Interviewer: The target is bacterial small ribosomal subunit protein uS8: MMMSDPIADMLTRIRNALMAGKATVAIPKSKIKVEIARILKEEGYIEGYSIGDETPYQMIHITLKYYGSRRERRPVITNIERISKPGRRVYRARSDMPRVMSGIGIAIVTTPKGVMTSQQARRERVGGEVLCYVW

The starting minibinder is: SDEERYRYYRRRFEELIEELLELLDAYQAIEDPEDDDDAYDYFRRARRAYRDGLVVAGEGDVEELRRKVEEWERLLRRFRRALRRAERAERRRR

Designer: All structures and outcomes here are computed, not measured.

Interviewer: The first mutant changes binder arginine 47 to lysine. What happens?

Designer: The arginine forms a salt bridge with target Glu43, rests on Ile104 and hydrogen-bonds to the Gly105 backbone. With lysine, predicted affinity rises, making this the working design. Lysine gives up the salt bridge, keeps the other contacts and adds a bond to the target's Gly103 backbone. Its compact charged tip may fit this loop better.

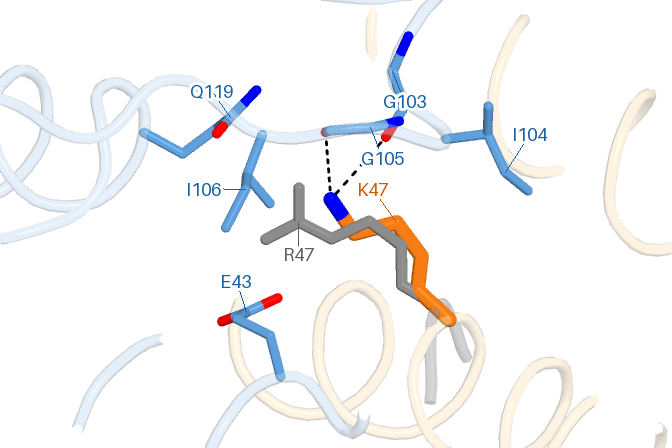
Arginine 47 to lysine, with the old side chain gray, the new one orange and target residues, including Glu43, Gly103 and Ile104, blue. Here and below, any dashes link polar atoms that lie close in one sampled model; some don't hold up in repeat predictions, and the text doesn't count them.

Interviewer: And binder phenylalanine 43 to asparagine?

Designer: The ring lies against target Gln119. The modelled interface improves, and the edit stays. Asparagine hydrogen-bonds to Gln119, as binder Tyr27 and Lys47 now do, though Lys47 releases target Gly105. That glutamine seems to prefer polar partners.

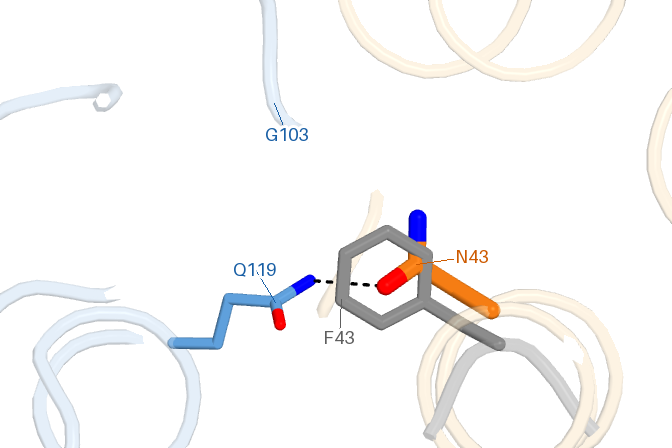
Phenylalanine 43 to asparagine, near target Gly103 and Gln119.

Interviewer: What about glutamine 28 to glycine with glycine 58 to serine?

Designer: Binder Gln28 contacts target Arg99 and Ser102, bonding to the latter's backbone, while Gly58 grazes target Gly68. Computed binding goes down, so the pair is dropped. Serine bonds to the Gly68 backbone, but glycine only brushes Arg99, and the loss may outweigh the gain.

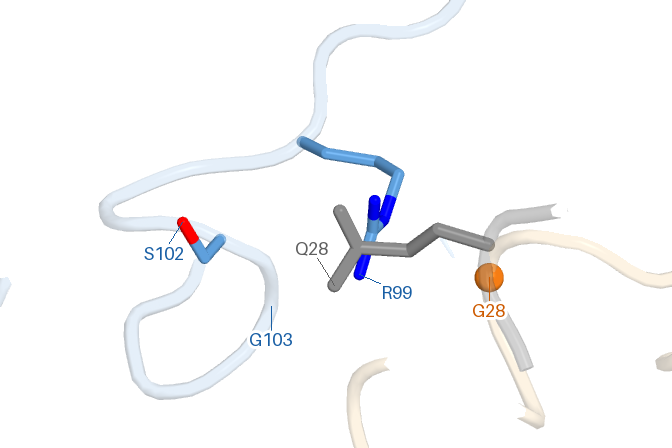
Glutamine 28 to glycine, near target Arg99 and Ser102.

Interviewer: Suppose we combine isoleucine 30 to tyrosine, aspartate 35 to tryptophan, arginine 44 to histidine and arginine 51 to isoleucine?

Designer: Binder Ile30 has no lasting contact, Asp35 pairs with target Arg125, and both arginines pair with target Glu43. Arg51 also hydrogen-bonds to the target's Tyr45 and its Glu43 and Ile104 backbones. Predicted affinity falls sharply, and the mutant is discarded. No reliable binding arrangement emerges. Losing Arg51's network is a plausible cause, but no edit is isolated.

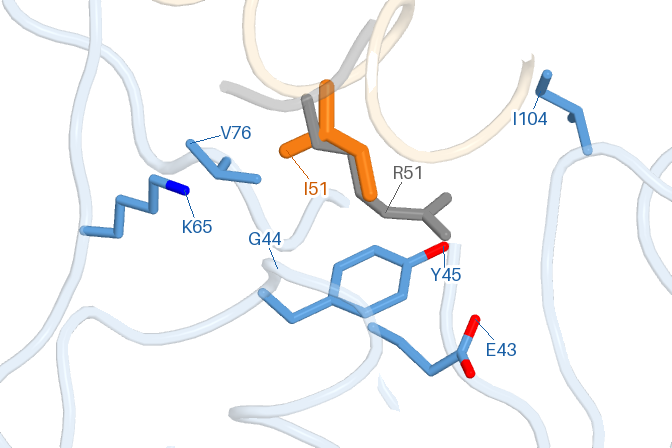
Arginine 51 to isoleucine, near target Glu43, Tyr45 and Ile104.

Interviewer: How does glutamine 28 to glycine fare with glutamate 64 to tyrosine?

Designer: The glutamine touches target Arg99 and Ser102, while the glutamate has no steady partner. The pair is expected to hurt greatly and is set aside. The binder cannot be placed with confidence, so contacts don't explain the size of the drop.

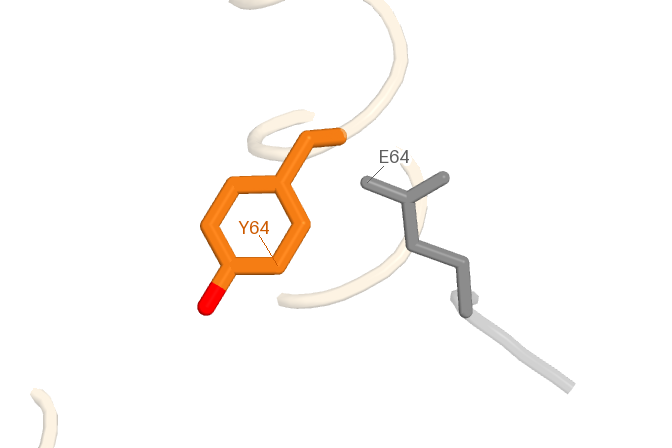
Glutamate 64 to tyrosine, overlaid on the earlier design's pose, with no target residue close enough to draw.

Interviewer: And arginine 44 to tyrosine with lysine 47 to glutamine?

Designer: The arginine pairs with target Glu43, and the lysine touches target Gly103, Ile104 and Gln119. This is predicted to destabilize the complex severely, so the working design stands. Tyrosine hydrogen-bonds to Glu43, while glutamine keeps Gly103 and Ile104 but loses Gln119. Two positive charges disappear, and either could matter.

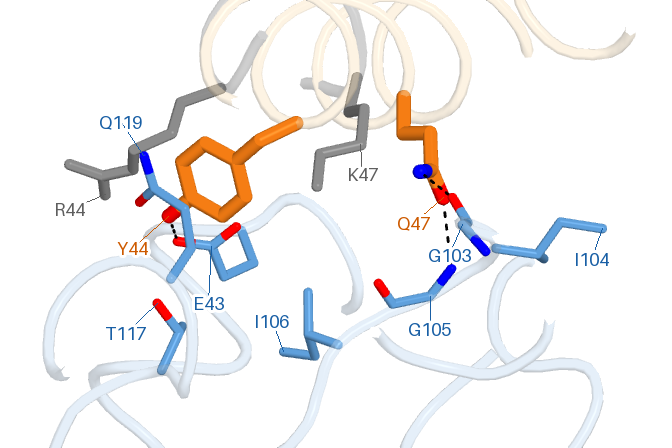
Arginine 44 to tyrosine and lysine 47 to glutamine, near target Glu43, Ile104 and Gln119.

Interviewer: What of arginine 48 to lysine, glycine 53 to leucine, tryptophan 72 to phenylalanine and arginine 94 to glutamine?

Designer: Of these binder residues, only Arg48 steadily touches the target, at Glu42 and Glu43. Computed binding goes up, and all four are carried forward. Lysine also reaches target Gly44. Leucine might steady its helix better than glycine, but the credit can't be assigned.

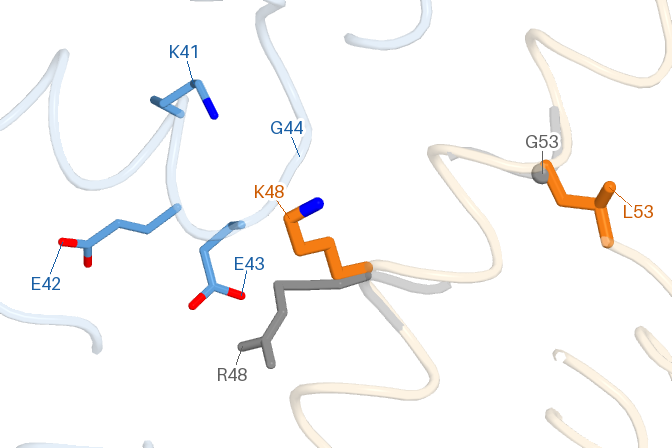
Arginine 48 to lysine and glycine 53 to leucine, with target Glu42, Glu43 and Gly44.

Interviewer: What does asparagine 43 to leucine do?

Designer: The asparagine hydrogen-bonds to target Gln119. The modelled interface deteriorates, so asparagine stays. Leucine merely leans on Gln119, and binder Tyr27 loses its bond there too. New contacts elsewhere apparently don't compensate.

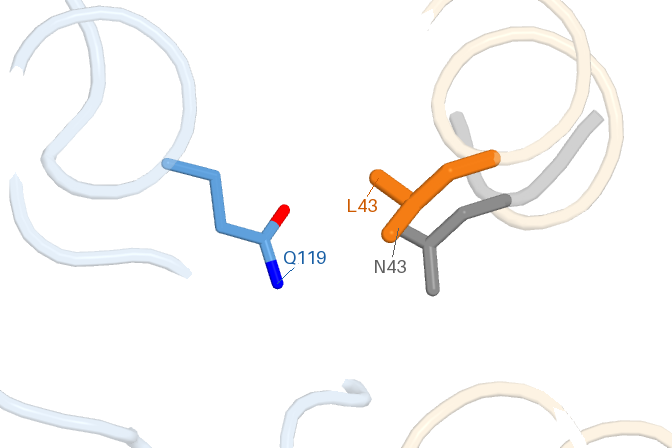
Asparagine 43 to leucine, beside target Gln119.

Interviewer: And glutamate 34 to aspartate with aspartate 52 to glycine?

Designer: Binder Glu34 lies against target Gln119, Arg122 and Arg123, and binder Asp52 pairs with target Lys65. Predicted affinity falls, and neither edit is kept. The new aspartate gains a salt bridge to Arg122, but glycine forfeits the one to Lys65 and may loosen the helix.

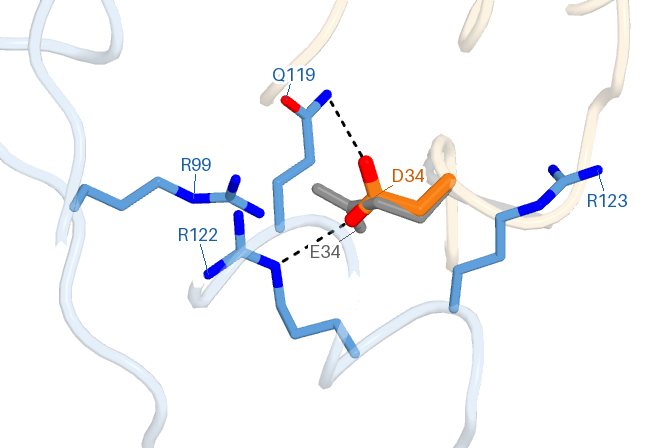
Glutamate 34 to aspartate, near target Gln119, Arg122 and Arg123.

Interviewer: What do glutamine 28 to glycine and glycine 58 to serine do in the current working design?

Designer: The glutamine touches target Arg99 and the Ser102 backbone, while the glycine skims target Gly68 and Ser69. This time the pair is expected to help, and both are adopted. Binder Gly28 hardly reaches Arg99, while Ser58 bonds to the Gly68 backbone and now also meets target Tyr67. The four edits adopted in between presumably shift the balance, so an edit's value can depend on its background.

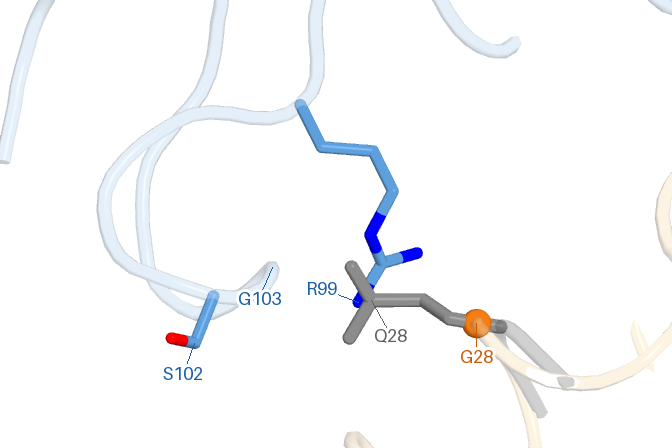
Glutamine 28 to glycine, with target Arg99, Ser102 and Gly103.

Interviewer: How about glutamate 64 to arginine with arginine 74 to glutamate?

Designer: Neither binder residue holds a target contact. Computed binding is about the same, and the working design is retained. The replacements also stay off the interface, which probably explains it.

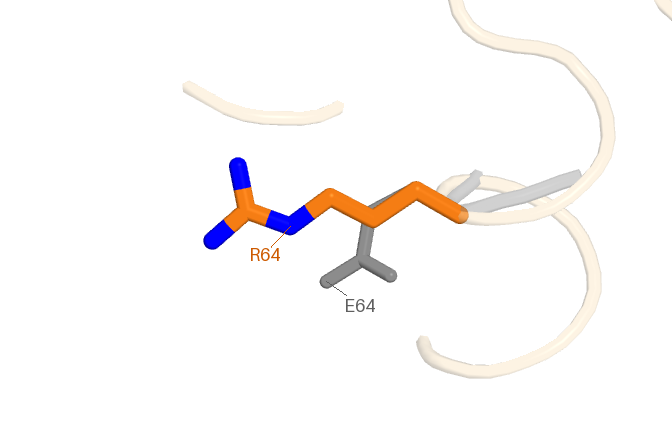
Glutamate 64 to arginine, with no target residue close enough to draw.

Interviewer: And arginine 44 to methionine?

Designer: The arginine forms a salt bridge with target Glu43. Predicted affinity holds roughly level, and arginine stays. Methionine only brushes target Gln119, so that bridge appears dispensable.

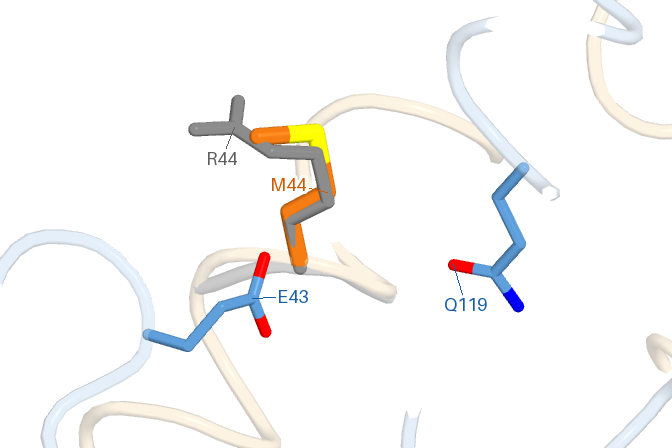
Arginine 44 to methionine, near target Glu43 and Gln119.

Interviewer: What about arginine 44 to histidine with serine 58 to leucine?

Designer: The arginine pairs with target Glu43, and the serine bonds to the target's Gly68 backbone. The mutant is predicted to destabilize the complex and is dropped. Histidine hydrogen-bonds to target Glu43 and the Glu42 backbone. Leucine still touches target Tyr67 and Gly68 but lacks serine's bond. Since position 44 tolerates methionine, leucine is the likelier cause, though histidine may contribute.

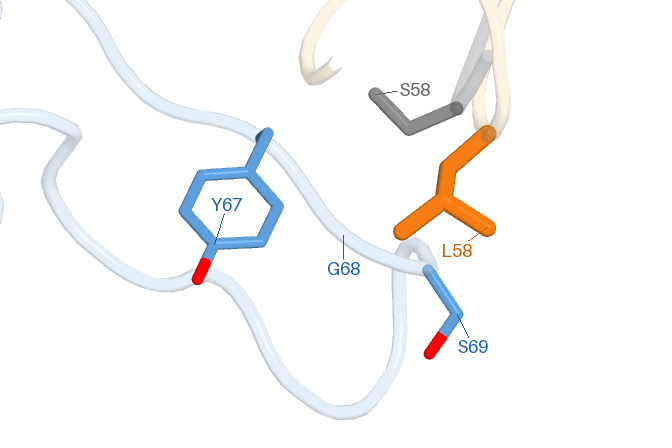
Serine 58 to leucine, near target Tyr67 and Gly68.

Interviewer: Take tyrosine 27 to histidine, glutamate 34 to arginine, arginine 51 to glutamate and aspartate 52 to asparagine. What follows?

Designer: Binder Tyr27 grazes target Arg99 and Gln119, Glu34 lies along target Arg122 and Arg123, Arg51 holds its network around target Glu43, and Asp52 pairs with target Lys65. Computed binding goes down steeply, and nothing is kept. There is no trustworthy model of the complex, but both charge reversals could bring like charges together.

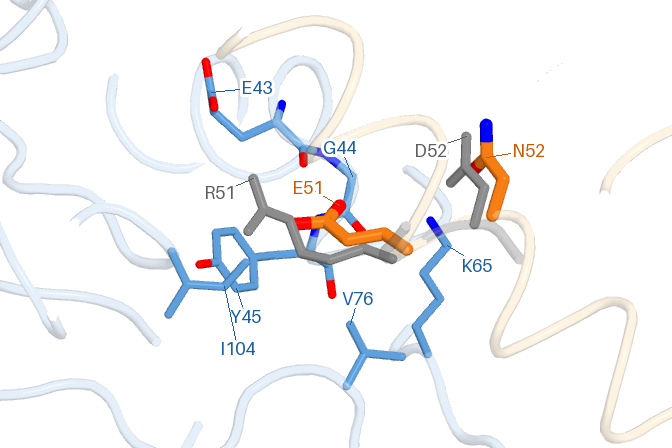
Arginine 51 to glutamate and aspartate 52 to asparagine, overlaid on the earlier design's pose, near target Glu43, Tyr45 and Lys65.

Interviewer: What does asparagine 43 to tyrosine do?

Designer: The asparagine hydrogen-bonds to target Gln119. The edit is expected to hurt and is not kept. Tyrosine only rests against Gln119, and binder Lys47 loses its bond there. As with phenylalanine and leucine, bulk seems a poor substitute for the hydrogen bond.

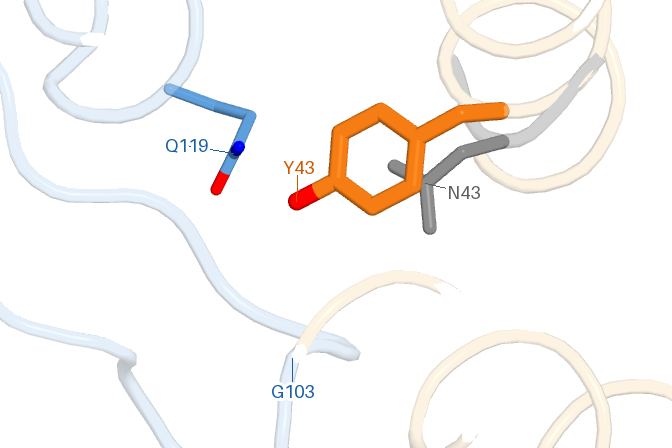
Asparagine 43 to tyrosine, near target Gly103 and Gln119.

Interviewer: And lysine 47 to glutamine alone?

Designer: The lysine bonds to target Gln119 and the Gly103 backbone and rests on Ile104. The modelled interface deteriorates badly, so lysine stays. Glutamine bonds to the target's Gly103 and Gly105 backbones but loses Ile104 and Gln119, and binder Arg51 loses its bond to Ile104. A long, positive side chain seems important here, and this edit could account for the earlier drop alongside tyrosine 44.

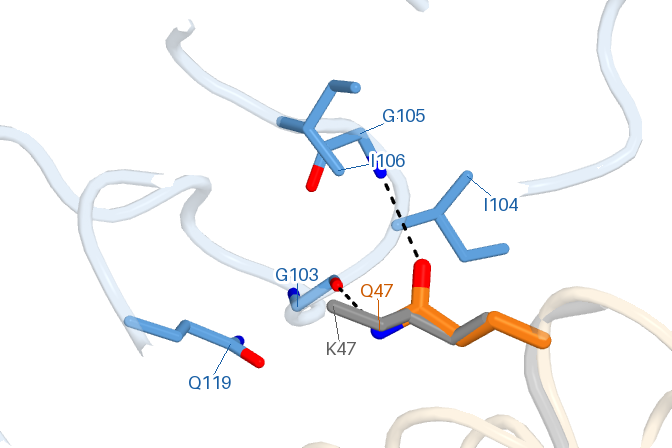
Lysine 47 to glutamine, near target Gly103, Ile104, Gly105 and Gln119.

Interviewer: Which design is best overall?

Designer: The working design, whose predicted binding is far better than the start's, carries Gly28, Asn43, Lys47, Lys48, Leu53, Ser58, Phe72 and Gln94: SDEERYRYYRRRFEELIEELLELLDAYGAIEDPEDDDDAYDYNRRAKKAYRDLLVVASEGDVEELRRKVEEFERLLRRFRRALRRAERAERRRQ

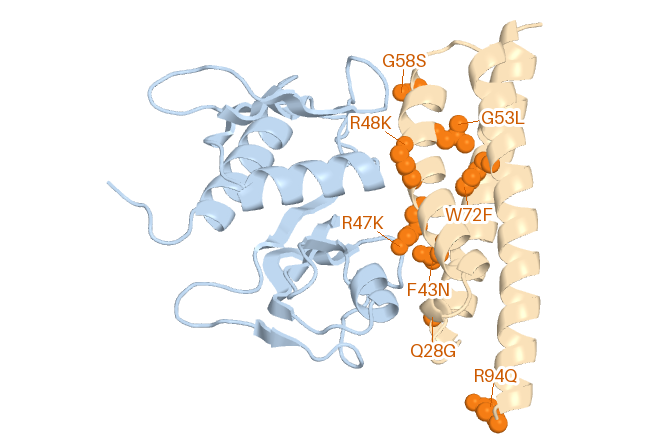
The final complex, with the target pale blue, the binder pale orange and side chains that differ from the start as orange spheres.

Interviewer: What does this target want from a binder?

Designer: The predictions favor lysine at binder position 47, against target Gly103 and Ile104, and a small hydrogen-bonding asparagine at 43, facing target Gln119. Less directly, combined edits support Arg51 at target Glu43, Asp52 at target Lys65 and Ser58 at the target's Gly68 backbone. In the model, an acidic binder loop meets target arginines, while binder Leu24 and Tyr50 cover target Ile104. Position 44 can spare its charge. The predictions disfavor glutamine at 47, bulky residues at 43 and combinations that remove Arg51.